User: A tryptophan sits among the arginines and greasy side chains of a helical surface on CdiI immunity protein domain-containing protein, from Catenuloplanes. That protein is the target for a 65-residue minibinder that contacts it through two helices.

Target sequence: MDREEMRAHFTERLRTWREEIMTKPDWEAVRDFMGEFVHDWGGEDEFRAELHRAMRPDPWRMGYLLRSFEAFMADPPRDGTLAWLVEGYGNWGVDYGTDEKYIEILGYLLRILREEYAAVEAERQACG

Starting binder: SKAEIAKEKRVAILQELRKRAREEYEGFVRDSEEEGNLDLAERYKAFSAEILGEFDEMIAATEAQ

Folding the sequences together gives this model.
Amino acid sequence: MDREEMRAHFTERLRTWREEIMTKPDWEAVRDFMGEFVHDWGGEDEFRAELHRAMRPDPWRMGYLLRSFEAFMADPPRDGTLAWLVEGYGNWGVDYGTDEKYIEILGYLLRILREEYAAVEAERQACG
Amino acid sequence: SKAEIAKEKRVAILQELRKRAREEYEGFVRDSEEEGNLDLAERYKAFSAEILGEFDEMIAATEAQ
């Protein structure tokens, strides 16, 4: 395969990857986050440690997650999605399940995610 | 702000695309080496370095906006 063929192949692969990413709604990133990091909740200290460990080898994946989560929280849906994310995927019981309460829980998790992301970025900059 | 969030999301998308490109081309290099086709492996390495550099430039330009 010559260089022009490699370029054409890559251009098509890039188009496909962009379609996959751009058609993925922000709630899918939040869903995957809840399932991976929140479902087996062992407390805030354990959650922070798990986020920190996940971010060190893969900072760009976690950056995409963080920004998708922020975009989701800028206009959260009021159609039952929040309950599904928190109680369904996150396995987080909520006694007075209102959208306002779910937003509060998700905001708390997002704050911790931001904090751990910033801490890992500071470590990376300090190590050069 | 909504503008800053949108910019940061564009950076994150570029970073994910870069990661996918890196992984795919690492696989092509590895497969070529296992087949004993070292010339092809070197061509994939050179092309990979080129496209990863292009992503790095795009990310830096986006961050500077």
């Amino acid at each position: 395969m010559d260089r022009e063929e490699m370029r054409a192949h890559f251009t098509e692969r890039l188009r496909t990857w962009r379609e996959e990413i751009m058609t993925k709604p922000d709630w899918e990133a939040v869903r995957d986050f809840m399932g991976e990091f929140v479902h087996d909740w062992g407390g805030e200290d354990e959650f922070r440690a798990e986020l920190h460990r996940a971010m060190r080898p893969d900072p760009w994946r976690m950056g995409y997650l963080l920004r998708s989560f922020e975009a989701f929280m800028a206009d959260p849906p009021r159609d039952g999605t929040l309950a599904w994310l928190v109680e369904g995927y996150g396995n987080w019981g909520v006694d007075y399940g209102t959208d306002e309460k779910y937003i509060e829980i998700l905001g708390y998790l997002l704050r911790i995610l931001r904090e751990e992301y910033a801490a890992v970025e500071a470590e990376r900059q300090a190590c050069g | 702000s909504k503008a800053e969030i949108a910019k940061e999301k564009r950076v994150a998308i570029l970073q994910e695309l870069r990661k996918r490109a890196r992984e795919e081309y690492e696989g092509f290099v590895r497969d070529s080496e296992e087949e004993g086709n070292l010339d092809l492996a070197e061509r994939y390495k050179a092309f990979s370095a080129e496209i990863l550099g292009e992503f790095d430039e795009m990310i830096a330009a986006t961050e500077a906006q």

How should I read the results of mutating the binder?

Model: All structures and outcomes here are computed, and no experiment supports them. Each mutant is built on the current lead, the best design so far, and compared with it.

User: Binder Leu17, in the first helix, lies against target Leu14, Trp17, Arg18 and Ile21. What does proline in its place do?

Model: Predicted affinity is far lower, and no reliable binding mode emerges. Proline lacks a backbone NH, so it probably disrupts the helix as well as removing leucine's packing.

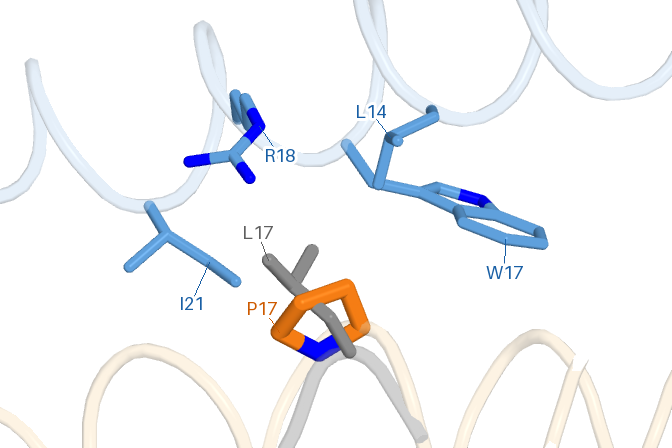
Proline in place of Leu17, overlaid on the earlier pose near target Leu14, Trp17, Arg18 and Ile21, with the old side chain gray, the new orange and target residues blue. In every panel, a dashed line is a polar contact in that particular model; the discussion ignores those that don't recur across predictions.

User: Next door, Glu16 touches target Ile21. What about isoleucine in place of Glu16?

Model: This mutant is predicted to bind much more tightly and becomes the current lead. Ile16 meets target Trp60, Arg61 and Tyr64, whose largely aromatic surface likely suits a hydrocarbon better than a carboxylate.

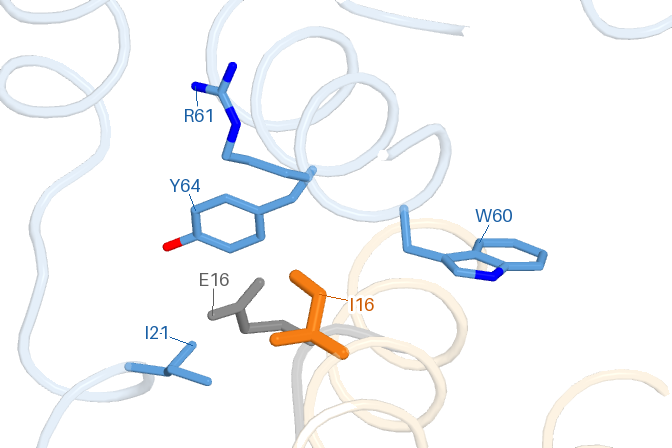
Isoleucine in place of Glu16, with target Ile21, Trp60, Arg61 and Tyr64.

User: And valine in place of Leu17, which now contacts target Leu14, Trp17 and Ile21?

Model: That is predicted to be harmful. Valine touches target Trp17 and Arg18 but misses Leu14 and Ile21, suggesting it is too short for this hydrophobic patch.

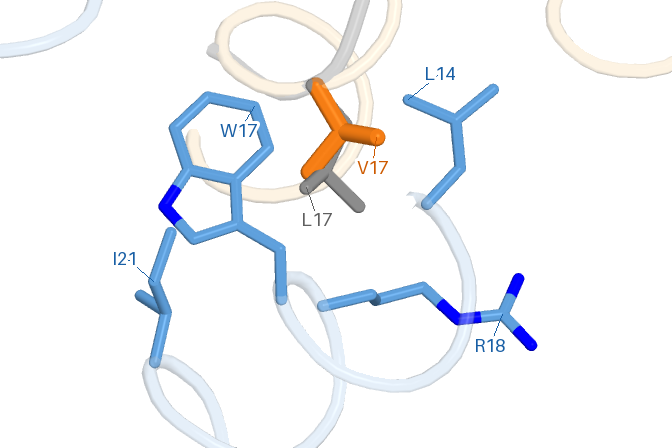
Valine in place of Leu17, with target Leu14, Trp17, Arg18 and Ile21.

User: Gln15 rests on target Trp60. How does arginine in its place fare?

Model: Predicted affinity is lower. Arginine still touches that ring, so the contacts don't explain the drop.

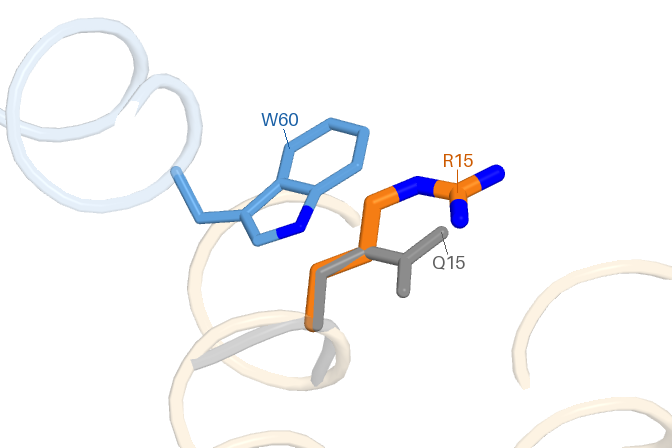
Arginine in place of Gln15, with target Trp60.

User: Lys9 forms a salt bridge with target Asp26 and leans on Tyr64 and Arg67. What if glycine takes its place?

Model: The mutant is predicted to bind far more weakly, with no dependable placement on the target. Glycine offers neither charge nor side-chain packing, and may loosen the helix.

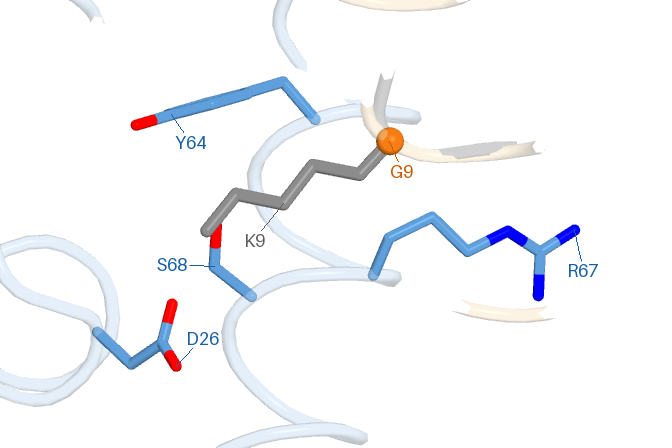
Glycine in place of Lys9, overlaid on the earlier pose near target Asp26, Tyr64, Arg67 and Ser68.

User: Glu8 pairs with target Arg67, while Arg20 pairs with target Glu20 and covers Trp17. What about glutamine in place of Glu8 with glycine in place of Arg20?

Model: Together they are predicted to be very harmful. Gln8 still touches target Arg67, but both salt bridges vanish and Gly20 makes no lasting contact. Uncovering the tryptophan may matter, though neither mutation is tested alone.

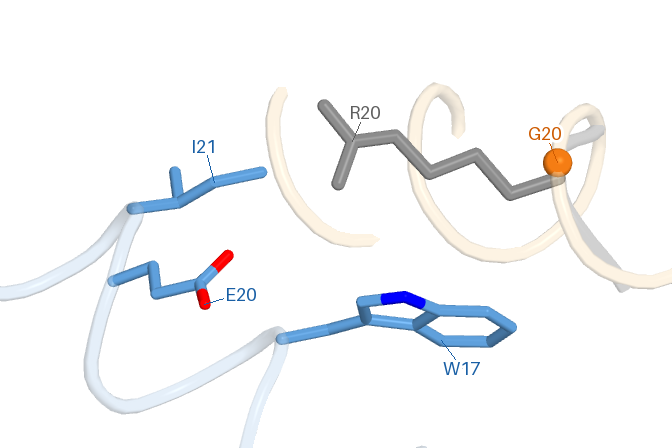
Glycine in place of Arg20, with target Trp17, Glu20 and Ile21.

User: Glu24 bridges to target Arg13 and touches Trp17; Glu54, in the second helix, bridges to target Arg7. Suppose we put aspartate in place of Glu24 and tyrosine in place of Glu54?

Model: Predicted affinity is much lower. The shorter Asp24 keeps its bridge but loses the tryptophan, and Tyr54 finds no stable partner. Either loss could be responsible.

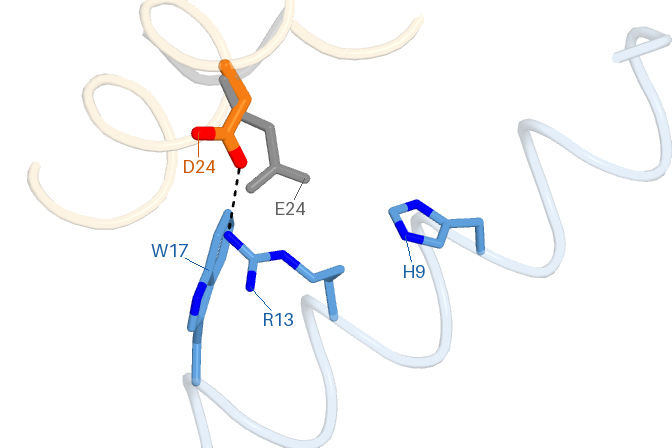
Aspartate in place of Glu24, with target His9, Arg13 and Trp17.

User: Tyr44 sits against target Met6. What does phenylalanine in its place do?

Model: It is predicted to be harmless, with no clear gain, so the current lead stays. The ring touches target Met1 and Met6, and the hydroxyl appears dispensable.

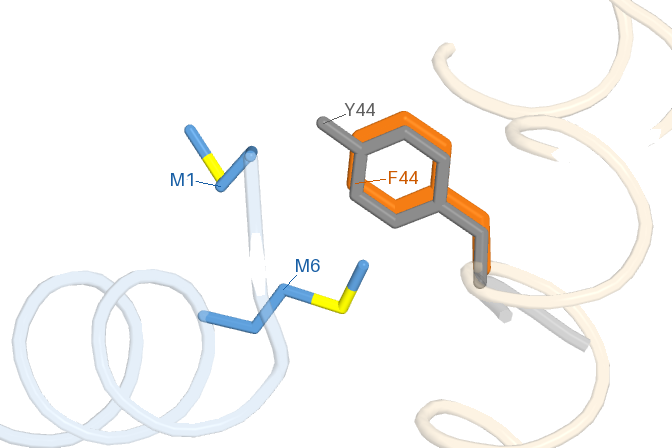
Phenylalanine in place of Tyr44, with target Met1 and Met6.

User: Lys19 only grazes target Pro57 and Asp58. How about glutamine in its place?

Model: The mutation is predicted to be helpful and is carried forward. Gln19 settles against target Trp60, while binder Ile13 and Ile16 gain contacts with target Met22 and Ile21, respectively. Snugger packing plausibly outweighs a marginal charge interaction.

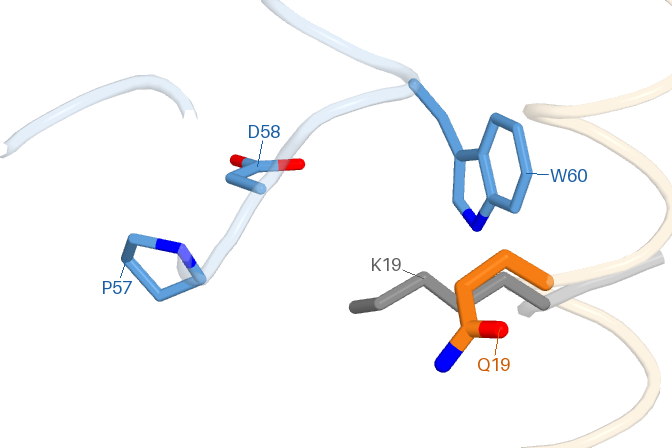
Glutamine in place of Lys19, with target Pro57, Asp58 and Trp60.

User: What about arginine in place of Glu54, the partner of target Arg7?

Model: Predicted affinity is far lower. Arg54 holds no consistent contact, probably because an attractive charge pair has become a repulsive one.

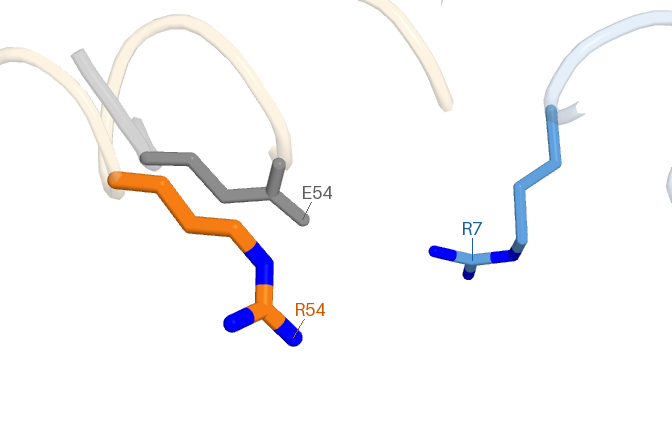
Arginine in place of Glu54, with target Arg7.

User: Arg43 hydrogen-bonds to the backbone of target Met1. And with phenylalanine in its place?

Model: That is predicted to be very harmful, leaving the complex without a trustworthy arrangement. Phenylalanine's ring cannot donate that bond, which may help anchor the second helix.

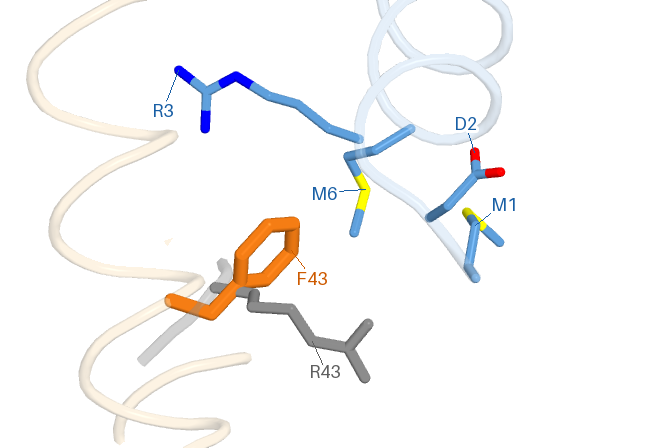
Phenylalanine in place of Arg43, with target Met1, Asp2, Arg3 and Met6.

User: Tyr44 touches target Met6, and Glu50 bridges to target Arg3 and Arg7. What happens with leucine in place of Tyr44 and aspartate in place of Glu50?

Model: The mutant is predicted to bind more weakly. Leu44 keeps the methionine contact, but Asp50 reaches only target Arg3. Its shorter reach is a possible cause, though the leucine may contribute.

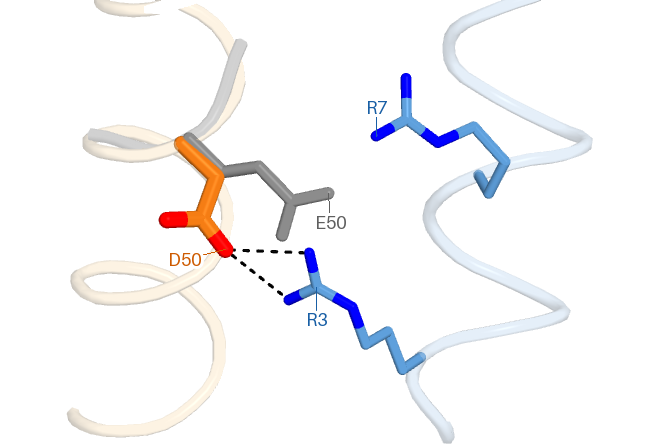
Aspartate in place of Glu50, with target Arg3 and Arg7.

User: Leu17 now contacts target Leu14, Trp17 and Arg18, and Leu40 brushes target Met1 and Met6. What about valine in place of Leu17 with lysine in place of Leu40?

Model: Predicted affinity is much lower. Val17 retains only the tryptophan, and Lys40 just skims target Met1. Valine's earlier result suggests it accounts for some of the loss; lysine's share is uncertain.

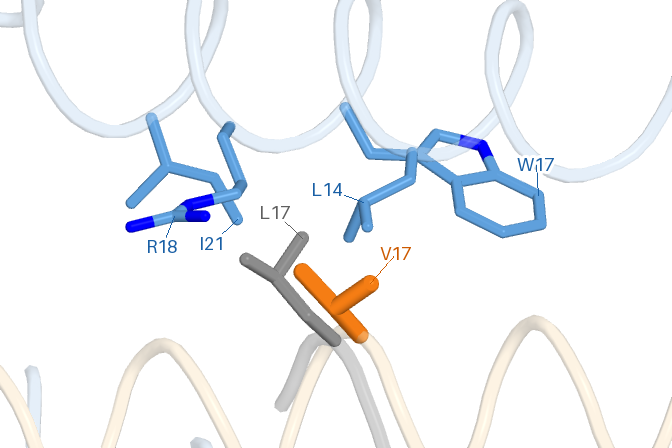
Valine in place of Leu17, with target Leu14, Trp17, Arg18 and Ile21.

User: Glu8 pairs with target Arg67 but lies near Glu70; Arg20 contacts target Trp17 and Glu20. How do threonine in place of Glu8 and lysine in place of Arg20 fare?

Model: Predicted affinity is higher, making this the current lead. Both salt bridges go, yet Thr8 still touches target Arg67 and Lys20 still covers Trp17, unlike the earlier glycine. Relieving repulsion from target Glu70 may help, but the two mutations' effects cannot be separated.

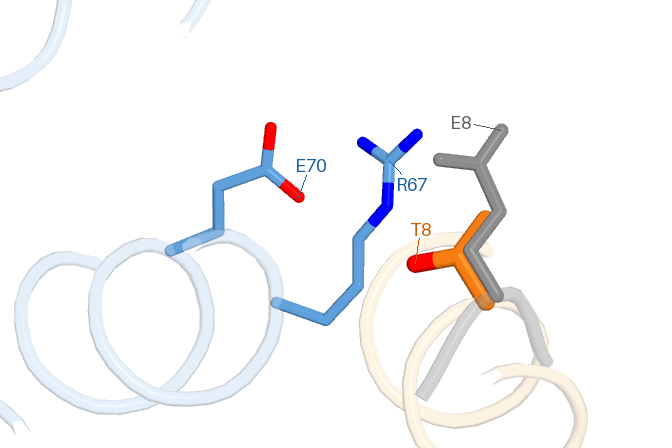
Threonine in place of Glu8, with target Arg67 and Glu70.

User: Ala12 lies against target Arg67, and Tyr44 against target Met6. What about serine in place of Ala12 plus phenylalanine in place of Tyr44?

Model: The pair is predicted to be very harmful. Both contacts persist, and Phe44 adds target Met1. Since phenylalanine alone made little difference earlier, serine is the likelier cause, perhaps through a poorly satisfied hydroxyl.

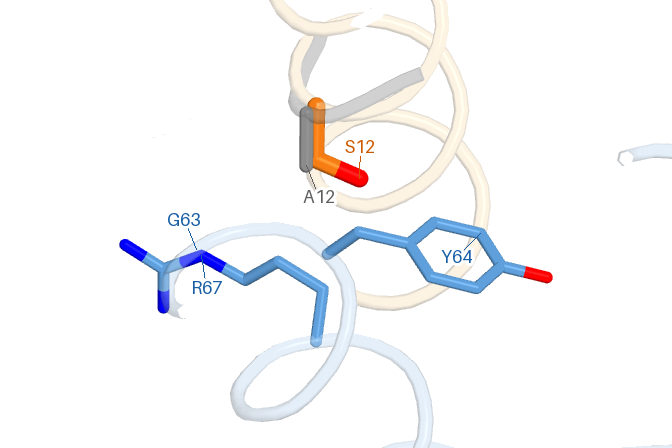
Serine in place of Ala12, with target Gly63, Tyr64 and Arg67.

User: Ala21 touches target Trp17. What does methionine in its place do?

Model: This mutant is predicted to bind far more weakly, even though methionine reaches target Phe10, Arg13, Leu14 and Trp17. Binder Ile13 loses target Met22, hinting that the extra bulk shifts the helix.

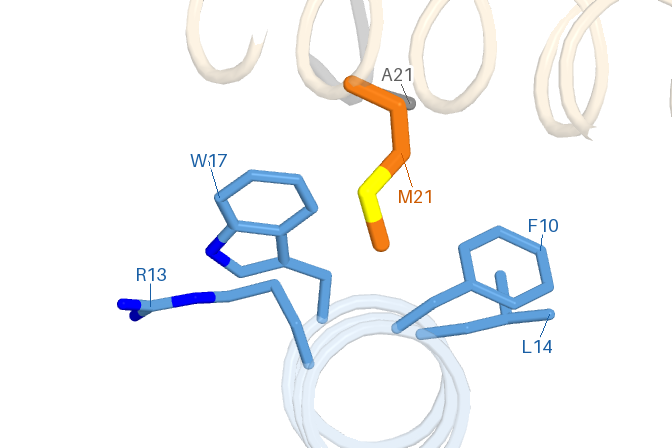
Methionine in place of Ala21, with target Phe10, Arg13, Leu14 and Trp17.

User: And tryptophan in place of Gln19, which rests on target Trp60?

Model: Predicted affinity is lower. The new ring touches the same target residue and gains no others; the contacts leave the decline unexplained.

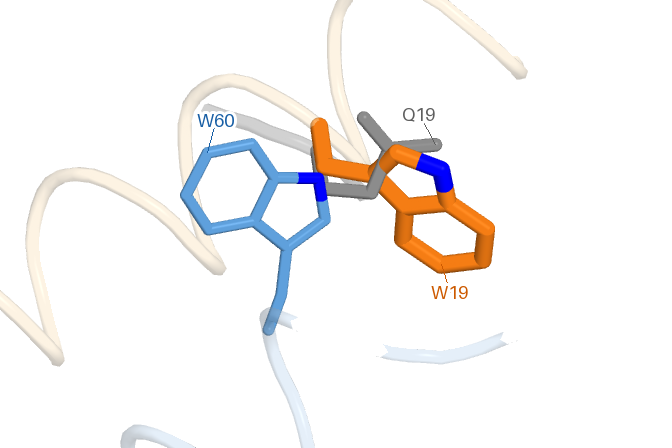
Tryptophan in place of Gln19, with target Trp60.

User: Ala12 touches target Arg67, while Ala46 has no regular partner. What about serine in place of Ala12 with aspartate in place of Ala46?

Model: They are predicted to be very harmful. Ser12 contacts target Tyr64 instead, and Asp46 stays unengaged. Serine's presence in two poor mutants casts suspicion on it, although it is never tested alone.

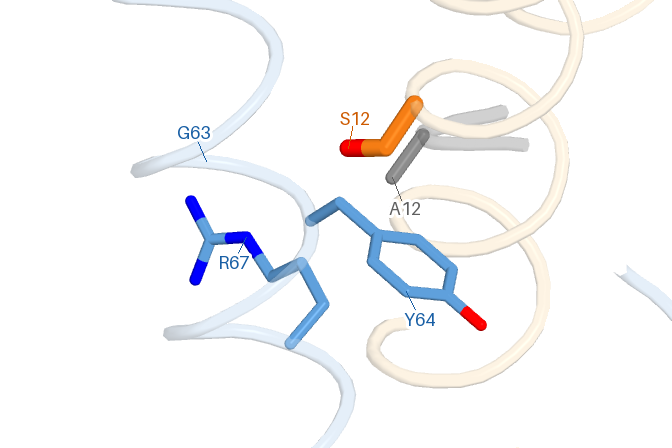
Serine in place of Ala12, with target Gly63, Tyr64 and Arg67.

User: Which design comes out best overall?

Model: The one with threonine in place of Glu8, isoleucine in place of Glu16, glutamine in place of Lys19 and lysine in place of Arg20. It is predicted to bind much more tightly than the starting design, with a confidently modelled interface.

Final binder: SKAEIAKTKRVAILQILRQKAREEYEGFVRDSEEEGNLDLAERYKAFSAEILGEFDEMIAATEAQ

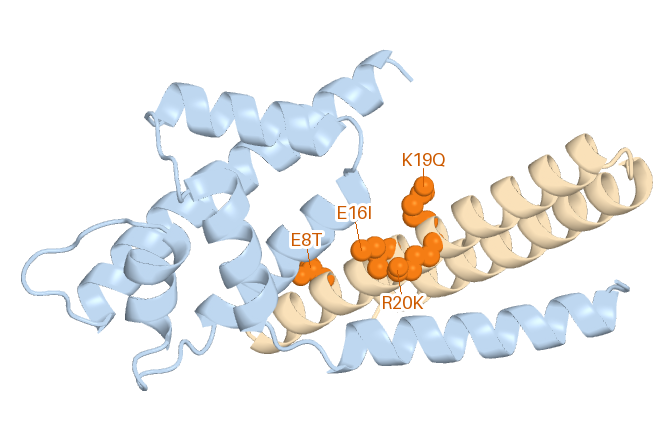
The final complex, with the target pale blue, the binder pale orange and side chains that differ from the start as orange spheres.

User: What does this target want from a binder?

Model: Along the binder's first helix, the predictions favor a hydrophobic center: Ile16 against target Ile21, Trp60 and Tyr64, and Leu17 against target Leu14 and Trp17. Around it they prefer small alanines at 12 and 21, glutamine at 15 and 19, and Lys9 facing target Asp26. Thr8 and Lys20 are favored together.

Charged partners also appear to suit the target's arginines: binder Glu24 for target Arg13, and Glu50 and Glu54 for the Arg3 and Arg7 patch. Binder Arg43 supplies a hydrogen bond, and position 44 accepts tyrosine or phenylalanine. Binder Phe47, Ile51 and Phe55 cover target Phe10, though no mutant tests them.

The predictions argue against proline or glycine in the contacting helix, a shorter side chain at 17, extra bulk at 19 or 21, positive charge at 54 and, less certainly, serine at 12.